A helical surface that mixes greasy and polar side chains poses a chemical problem: a binder must cover the carbon without stranding groups that need water or a hydrogen bond. Our target, from an IS3 family transposase of Bacillaceae, offers such a surface, and our binder is a nanobody. All structures and effects described here are computed by a predictive model, and real binding may differ.

Target sequence: NILDRNFQSDRPLEKLVTDITYLPYGQKQLYLSSILDLYNGEVIAFTIGDKQDTAFVLDTLDQLPMLPENCVLHSDQGSVYTSYEYQKAVKTKGITMSMSRKGTPADNASIESFHSSLKSETFYLNSLESTTTTIVEQTVETYIHYYNNIRIQTKLNNQPPVTYRQLAA

Starting nanobody: EVQLQASGGGLVQPGGSLRLSCAASGIIIGIAIMSWYRQAPGKQREVVATILFSGYTEYQDSVEGRFTISRDMAKNTVYLQMNSLKPEDTAVYFCNALTLSSRSGNYWGQGTQVTVSS

This is the structural model for those sequences.
Amino acid sequence: NILDRNFQSDRPLEKLVTDITYLPYGQKQLYLSSILDLYNGEVIAFTIGDKQDTAFVLDTLDQLPMLPENCVLHSDQGSVYTSYEYQKAVKTKGITMSMSRKGTPADNASIESFHSSLKSETFYLNSLESTTTTIVEQTVETYIHYYNNIRIQTKLNNQPPVTYRQLAA
Amino acid sequence: EVQLQASGGGLVQPGGSLRLSCAASGIIIGIAIMSWYRQAPGKQREVVATILFSGYTEYQDSVEGRFTISRDMAKNTVYLQMNSLKPEDTAVYFCNALTLSSRSGNYWGQGTQVTVSS
């Protein structure tokens, strides 16, 4: 665990975290793959899909902008993240990979908090038994926009993540 | 065509109250994220209060406890009740709608001026 429980970040794109969560609706399920910047909790990449394979998480990884040297990406030990293909892609981007220890409660508090907020604040997703895949995707996309640009966070001097980053620049 | 019509601004003394209204047409506010923003002279526009399609509400820390966002689904209208107004609340207030869409679902109303002065 290269982060060694140090998830505090002093600048954008220094320490990132990634995870997959499920998005249930009716008798169906989608998956959300996200990468968050620990500097301000901003969602900087995401993919919605019906499979949680290596291609799914690679698509999310490919959305990352130009990264500074020594950027660390933290994940759990899920099979998609431990795969050779993913590890190679991460290394090719100059990223140092960090992983939670097996059986350890998630060292990913920030991304778990984001997933929890998405689900609880979009009560709509949990109650739509007859909705469509498209509506679920649009709801998640709309929520992420809100989360990044509108949702106030006390930790960020009562600013949304994007505003916090822009004011510090 | 989406239209957001903000109204209810005015001049008020410190400690006073105002109620802003944002009447929407071309969208259903119950399936949108509705926000009030404000912009004071020389400052960037900032979010003040938001209500999600789920009914969940969020407030800027400086107004929490004093401002209340609400909506009337029958009138397709969002409100901002502003109590215990302070001079620092002086700004142009804007209504915003973020709709469920794969593109261009972000709509703004015209501003309404709120001035808190003796």
């Amino acid at each position: 665990n290269i982060l060694d429980r140090n998830f505090q970040s002093d600048r954008p794109l220094e320490k990132l975290v990634t995870d997959i969560t499920y998005l249930p609706y009716g008798q169906k399920q989608l998956y959300l793959s996200s990468i968050l910047d620990l500097y301000n909790g901003e969602v900087i990449a995401f993919t919605i899909g019906d499979k949680q394979d290596t291609a799914f998480v690679l698509d999310t990884l490919d959305q990352l902008p130009m990264l500074p040297e020594n950027c660390v990406l933290h994940s759990d030990q899920g099979s998609v993240y431990t795969s050779y293909e993913y590890q190679k892609a991460v290394k090719t981007k100059g990223i140092t990979m960090s992983m939670s220890r097996k059986g350890t409660p998630a060292d990913n508090a920030s991304i778990e908090s984001f997933h929890s907020s998405l689900k609880s604040e979009t009560f709509y997703l949990n109650s739509l038994e007859s909705t469509t895949t498209t509506i679920v995707e649009q709801t998640v996309e709309t929520y992420i926009h809100y989360y990044n640009n509108i949702r106030i966070q006390t930790k960020l001097n009562n600013q949304p993540p994007v505003t916090y980053r822009q004011l510090a620049a | 065509e989406v239209q957001l019509q903000a109204s209810g601004g005015g001049l008020v003394q410190p400690g006073g109250s105002l109620r802003l209204s944002c009447a929407a047409s071309g969208i259903i506010i119950g399936i949108a994220i509705m926000s009030w923003y404000r912009q004071a002279p020389g400052k960037q526009r900032e979010v003040v209060a938001t209500i999600l399609f789920s009914g969940y509400t969020e407030y800027q820390d400086s107004v929490e406890g004093r401002f209340t966002i609400s909506r009337d689904m029958a009138k397709n209208t969002v409100y901002l009740q502003m109590n215990s107004l302070k001079p620092e609340d002086t700004a142009v207030y804007f209504c915003n709608a973020l709709t469920l869409s794969s593109r261009s679902g972000n709509y703004w109303g015209q501003g309404t001026q709120v001035t808190v002065s003796s």

Numbering runs sequentially along each chain, without an antibody scheme. At the start, the nanobody's CDR2 lies against target E121, T122, T139, Y143 and Y146, while CDR1 and CDR3 meet target T142 and its neighbours. Every replacement is in the binder, and each trial is compared with the parent, the best design so far.

We begin with N96Q and S102T in CDR3, where N96 grazes target I150 and S102 grazes target Q138 and E141. The predicted binding outcome is a gain, and both replacements are kept. The longer amide and the added methyl make the same faint contacts as before, so the contacts do not explain the gain.

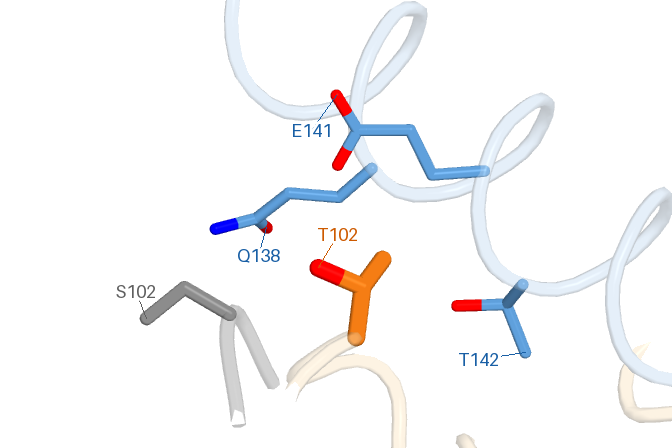
S102T near target Q138, E141 and T142, with the old binder laid onto the new pose, the old side chain gray, the new one orange and target residues blue. These views use one predicted model apiece and draw its polar contacts as dashes; only those that persist from model to model count as bonds in the text.

Trial 2 pairs I33A in CDR1 with Y56R in CDR2. I33 rests against target T142 and Y146, and Y56 against target E121 and L125. Judged against the parent, the pair confers greatly diminished predicted binding and is dropped. The variant cannot be placed reliably. Alanine may leave a hollow, or arginine may be a poor substitute for a flat ring.

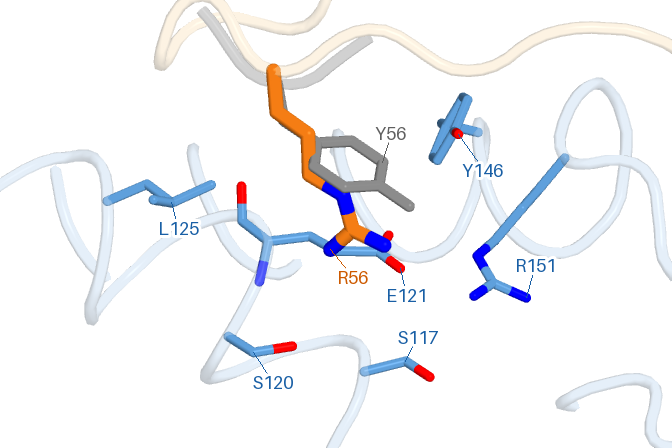
Y56R laid onto the parent's pose, near target E121, L125 and Y146.

Trial 3 makes S101R alone, at a CDR3 position with no lasting target contact. Prediction places it below the parent, so serine stays. Its docking is uncertain, and no lost serine contact accounts for the decline.

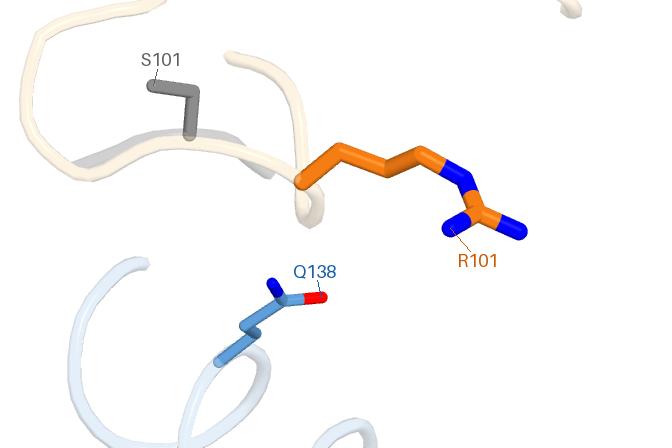
S101R beside target Q138.

Trial 4 combines T50I and L100K. T50 in CDR2 lies against target Y146, while L100 in CDR3 covers target Q138 and T142 and hydrogen-bonds to T142 through its backbone. With these replacements, the binder likely ranks far below the parent, and neither is kept. No dependable pose emerges. Lysine may bring charge into a sheltered spot, or the larger isoleucine may crowd the tyrosine.

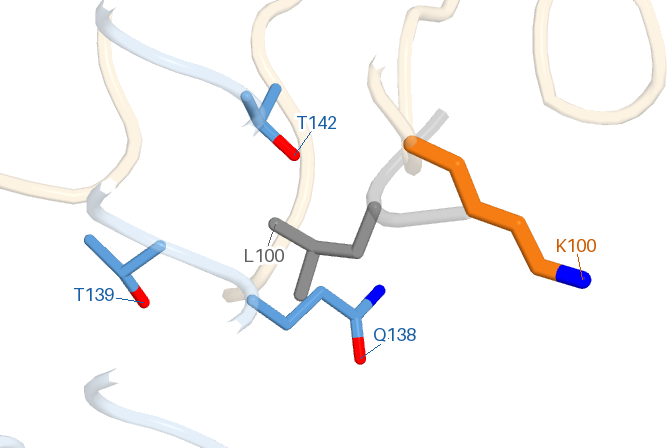
L100K with target Q138, T139 and T142.

Trial 5 joins S54R to L100T, replacing the same leucine. S54 in CDR2 hydrogen-bonds to the backbone of target E121 and touches target L125. Put simply, the pair is expected to make the binder stick less tightly, and the parent stands. The pose is unresolved, but losing either a short hydrogen-bonding side chain or the leucine's reach could be costly.

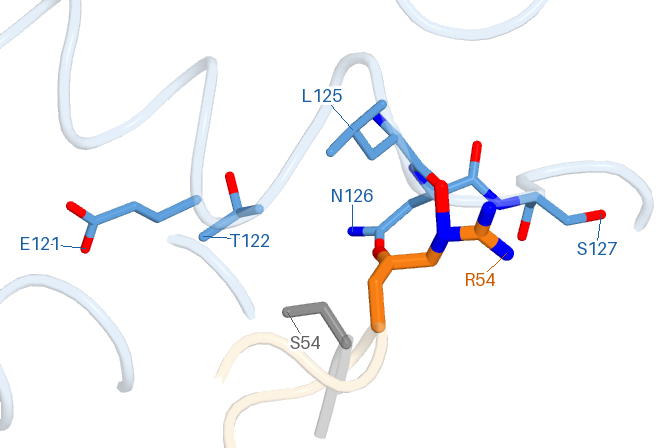
S54R near target E121, T122 and L125.

Trial 6 makes S35R, L52T, Y56E and L100F. S35 in CDR1 brushes target I150, L52 in CDR2 nestles among target E121, Y143 and Y146, and Y56 and L100 sit as described. The computed outcome is a large loss, and the set is discarded. With no trustworthy pose, blame cannot be assigned, though a glutamate beside target E121 would invite repulsion.

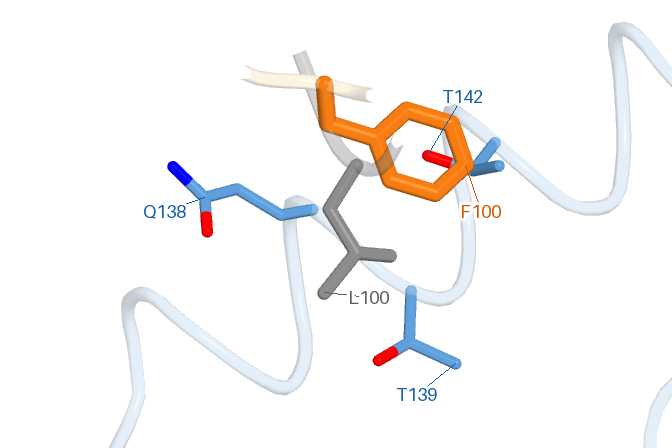
L100F laid onto the parent's pose, near target Q138, T139 and T142.

Trial 7 is T99W, at a CDR3 threonine that only skims target T142. Relative to the parent, it confers improved predicted binding and is carried forward. The tryptophan lies against target Q138, and binder L100 now reaches target H145. The broad indole probably covers surface that threonine cannot, and may also settle the neighbouring leucine.

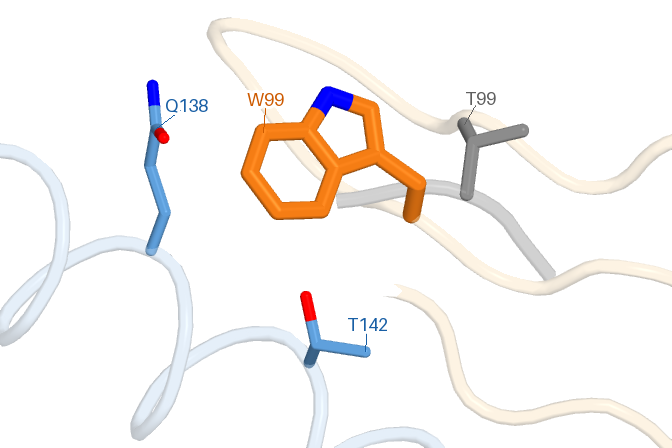
T99W with target Q138 and T142.

Trial 8 tests Q96L and L98D in CDR3. Q96 grazes target I150, and L98 sits against target T142, H145 and Y146. The model puts this variant far below the parent, which is retained. It finds no convincing pose. The cost of stripping water from an aspartate beside those rings is a plausible cause, although Q96L may contribute.

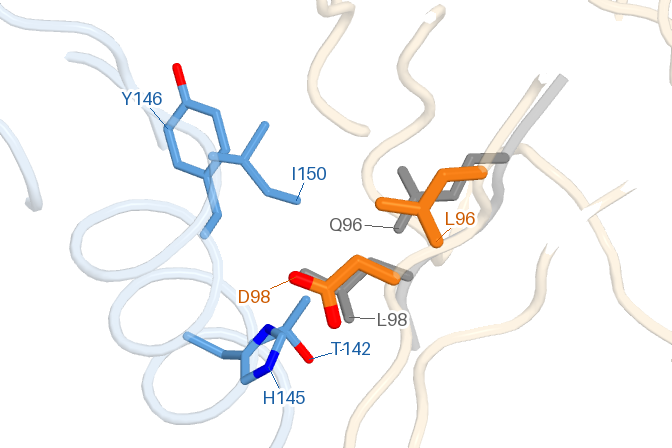
L98D and Q96L near target T142, H145, Y146 and I150.

Trial 9 takes L100T alone. In this parent, L100 spans target E141, T142 and H145 and keeps its backbone bond to T142. With threonine, the binder likely ranks below the parent, so leucine stays. T100 touches only target T142 and loses the hydrogen bond, suggesting that it is too short to span the patch.

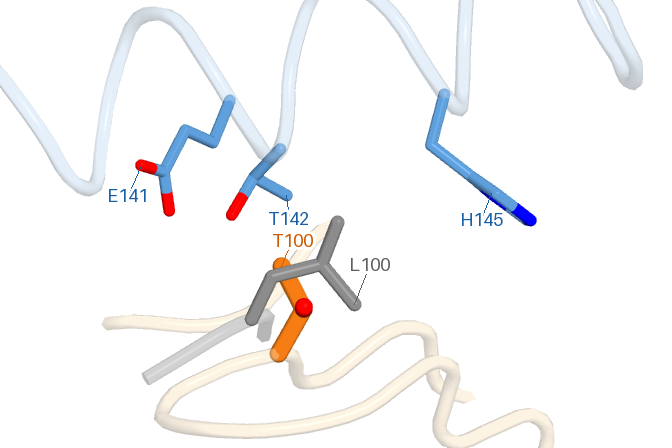
L100T with target E141, T142 and H145.

Trial 10 pairs F53N with T102G. F53 in CDR2 leans on target T122, T139 and T142, while T102 now has no persistent contact. Together they are predicted to make the binder stick more tightly, and both are adopted. N53 only brushes target T122, N126 and T139, and G102 makes no stable contact. Asparagine may suit this polar edge, or glycine may relax the loop, but the contacts leave the question open.

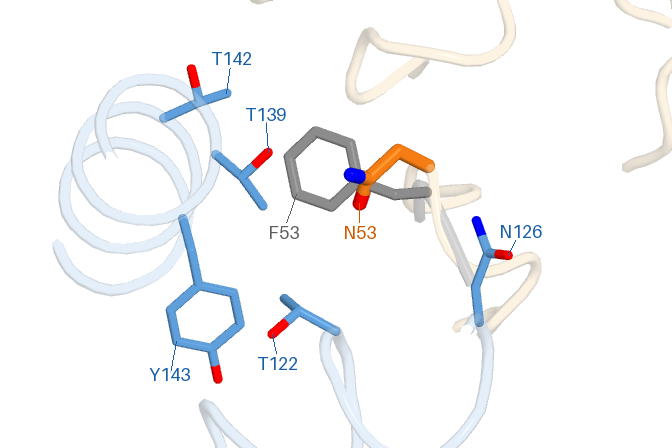
F53N near target T122, N126, T139 and T142.

Trial 11 makes I28L in CDR1 and R103G in CDR3, where neither old residue steadily touches the target. The modelled outcome is a gain, giving a new parent. L28 stays clear, but the backbones of G102 and G103 now hydrogen-bond to target E141. Binder L100 adds a backbone bond to target Q138, which S101 also touches. Glycine's flexibility plausibly lets the loop turn its amides toward the carboxylate, though I28L is not tested separately.

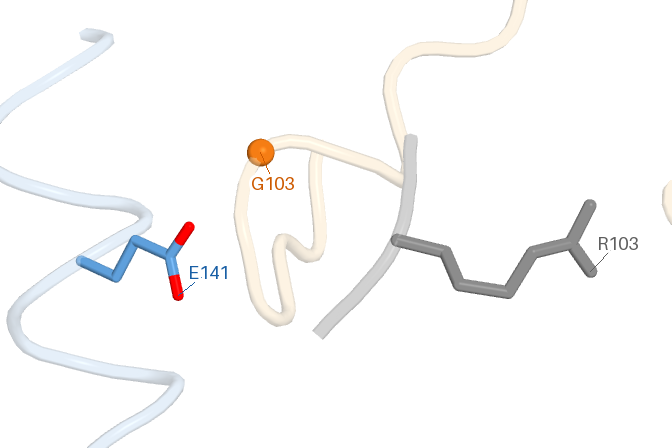
R103G beside target E141, with the old binder laid onto the new pose.

Trial 12 combines L98N and S101N. L98 still meets target T142, H145 and Y146, and S101 meets target Q138. Against the parent, the pair confers much weaker predicted binding and is rejected. Its placement is unreliable. As in trial 8, a polar group at 98 may be the problem, but again it does not come alone.

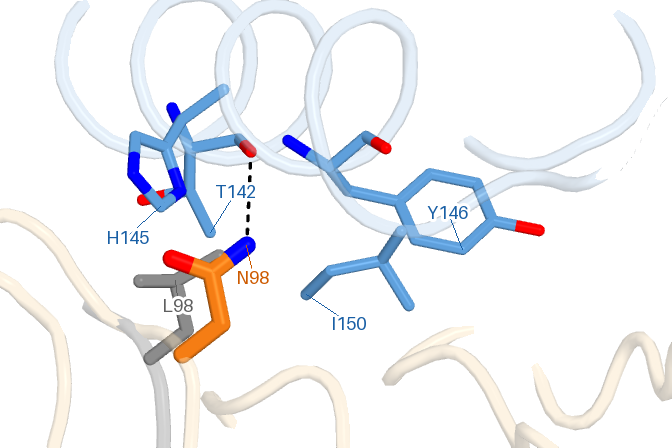
L98N near target T142, H145, Y146 and I150.

Trial 13 makes I33V, N53P, Q96N and W99L. I33 contacts target T142 and Y146, N53 skims target T122 and T139, Q96 skims target I150, and W99 now covers target I135, Q138 and T139. The calculation places the set below the parent, and it is dropped. V33 keeps its partners, P53 and N96 lose theirs, and L99 merely grazes target Q138 and T142. Losing the indole's coverage may contribute, despite a new contact between binder E58 and target R151.

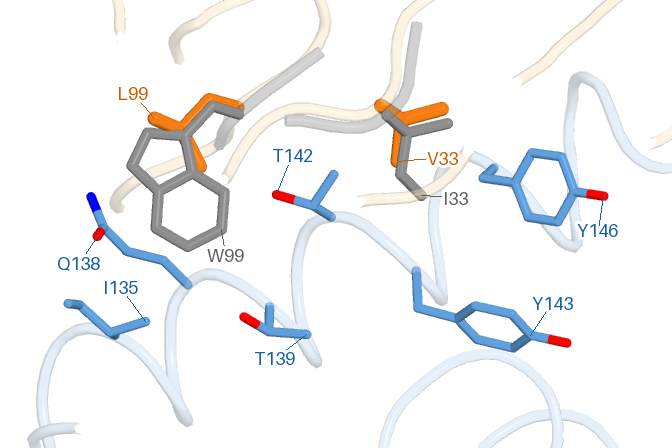
W99L and I33V with target I135, Q138, T139, T142 and Y146.

Trial 14 tests I31L, S35G, E58P and S101R. I31 in CDR1 has no regular contact, S35 brushes target I150, E58 in CDR2 hydrogen-bonds to target Y146, and S101 touches target Q138. This variant likely ranks above the parent, and all four replacements are kept. L31 grazes target I135, G35 makes no steady contact, P58 grazes target Y146, and R101 lies along target Q138. Binder V47 loses target I152, and L98 loses target T142 and Y146, so contacts hardly explain the gain. S101R alone was unfavorable in trial 3; the altered loop may now accommodate it, or its companions may outweigh it.

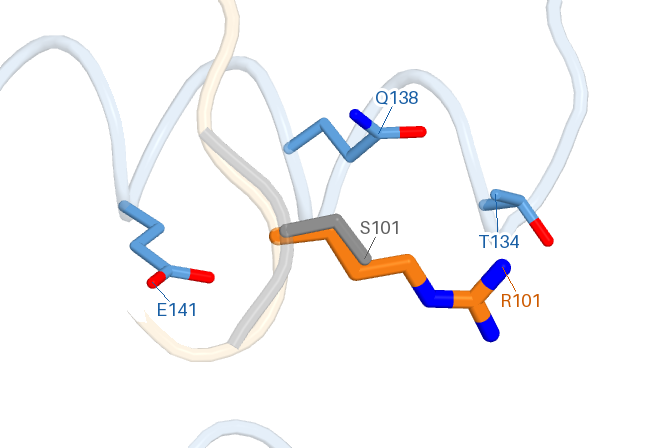
S101R with target T134, Q138 and E141.

Trial 15 pairs S54D with L100Y. S54 bonds to the backbone of target E121 and touches E121 and T122. L100 spans target E141, T142 and H145, with backbone bonds to target Q138 and T142. The pair is expected to make the binder stick far less tightly and is discarded. D54 loses the hydrogen bond, perhaps because a carboxylate cannot donate one and is repelled by E121. Y100 covers the same patch but loses the Q138 bond. Although binder L98 gains target Y146 and I150, W99 loses target I135 and G103 its bond to target E141, suggesting a displaced loop.

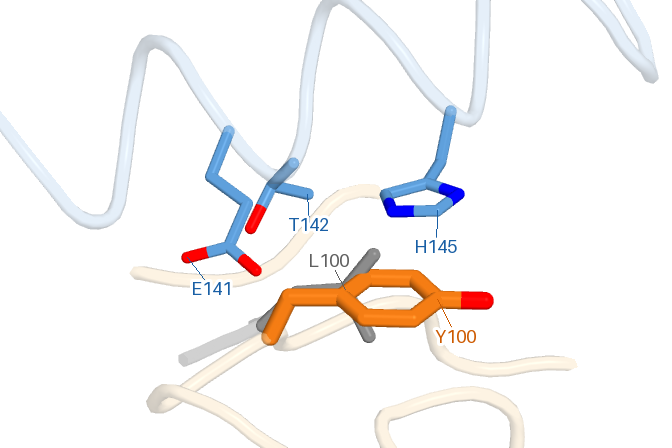
L100Y with target E141, T142 and H145.

Trial 16 makes L52W and G102N. L52 fits among target E121, Y143 and Y146, and the G102 backbone bonds to target E141. The predicted outcome is a large loss, and the parent stands. N102 preserves the bond, while W52 trades target E121 for T122 and binder T50 loses target Y146. The indole may be too bulky here, though a cost from G102N cannot be excluded.

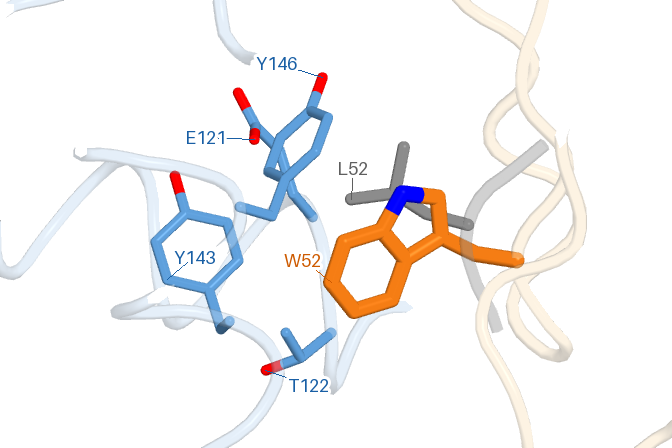
L52W with target E121, T122, Y143 and Y146.

The best design is therefore that of trial 14, with a confidently modelled interface and far better predicted binding than the start. It carries I28L, I31L, S35G, F53N, E58P, N96Q, T99W, S101R, S102G and R103G.

Final nanobody: EVQLQASGGGLVQPGGSLRLSCAASGILIGLAIMGWYRQAPGKQREVVATILNSGYTPYQDSVEGRFTISRDMAKNTVYLQMNSLKPEDTAVYFCQALWLRGGSGNYWGQGTQVTVSS

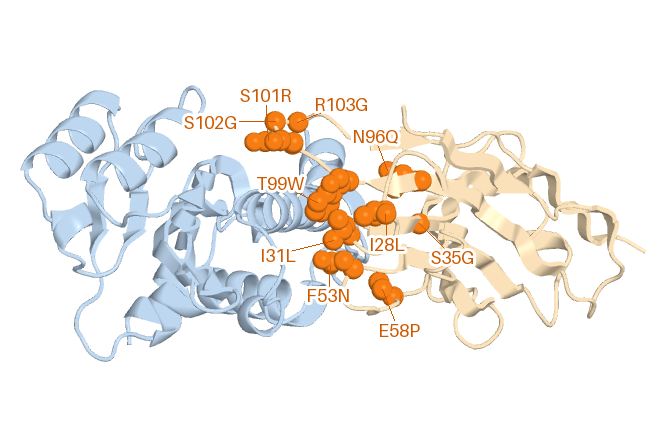
The final complex, with the target pale blue, the binder pale orange and side chains that differ from the start as orange spheres.

For this target, the predictions favor medium-sized aliphatic side chains over the central patch: binder I33 and L52 around target Y146, and L98 and L100 at target H145. They favor a broad aromatic at binder 99 across target I135, Q138 and T139. The best design meets the polar groups largely with its backbone, using L100 for target Q138 and T142 and glycines at 102 and 103 for target E141. Target E121 is served by a small hydrogen-bond donor at binder 54 and a ring at 56.

The predictions argue against shortening L100 to threonine. More tentatively, because these replacements come in groups, they discourage polar residues at binder 98, charge at 54, 56 or 100, rings at 100, and much smaller or larger side chains at 33 and 52.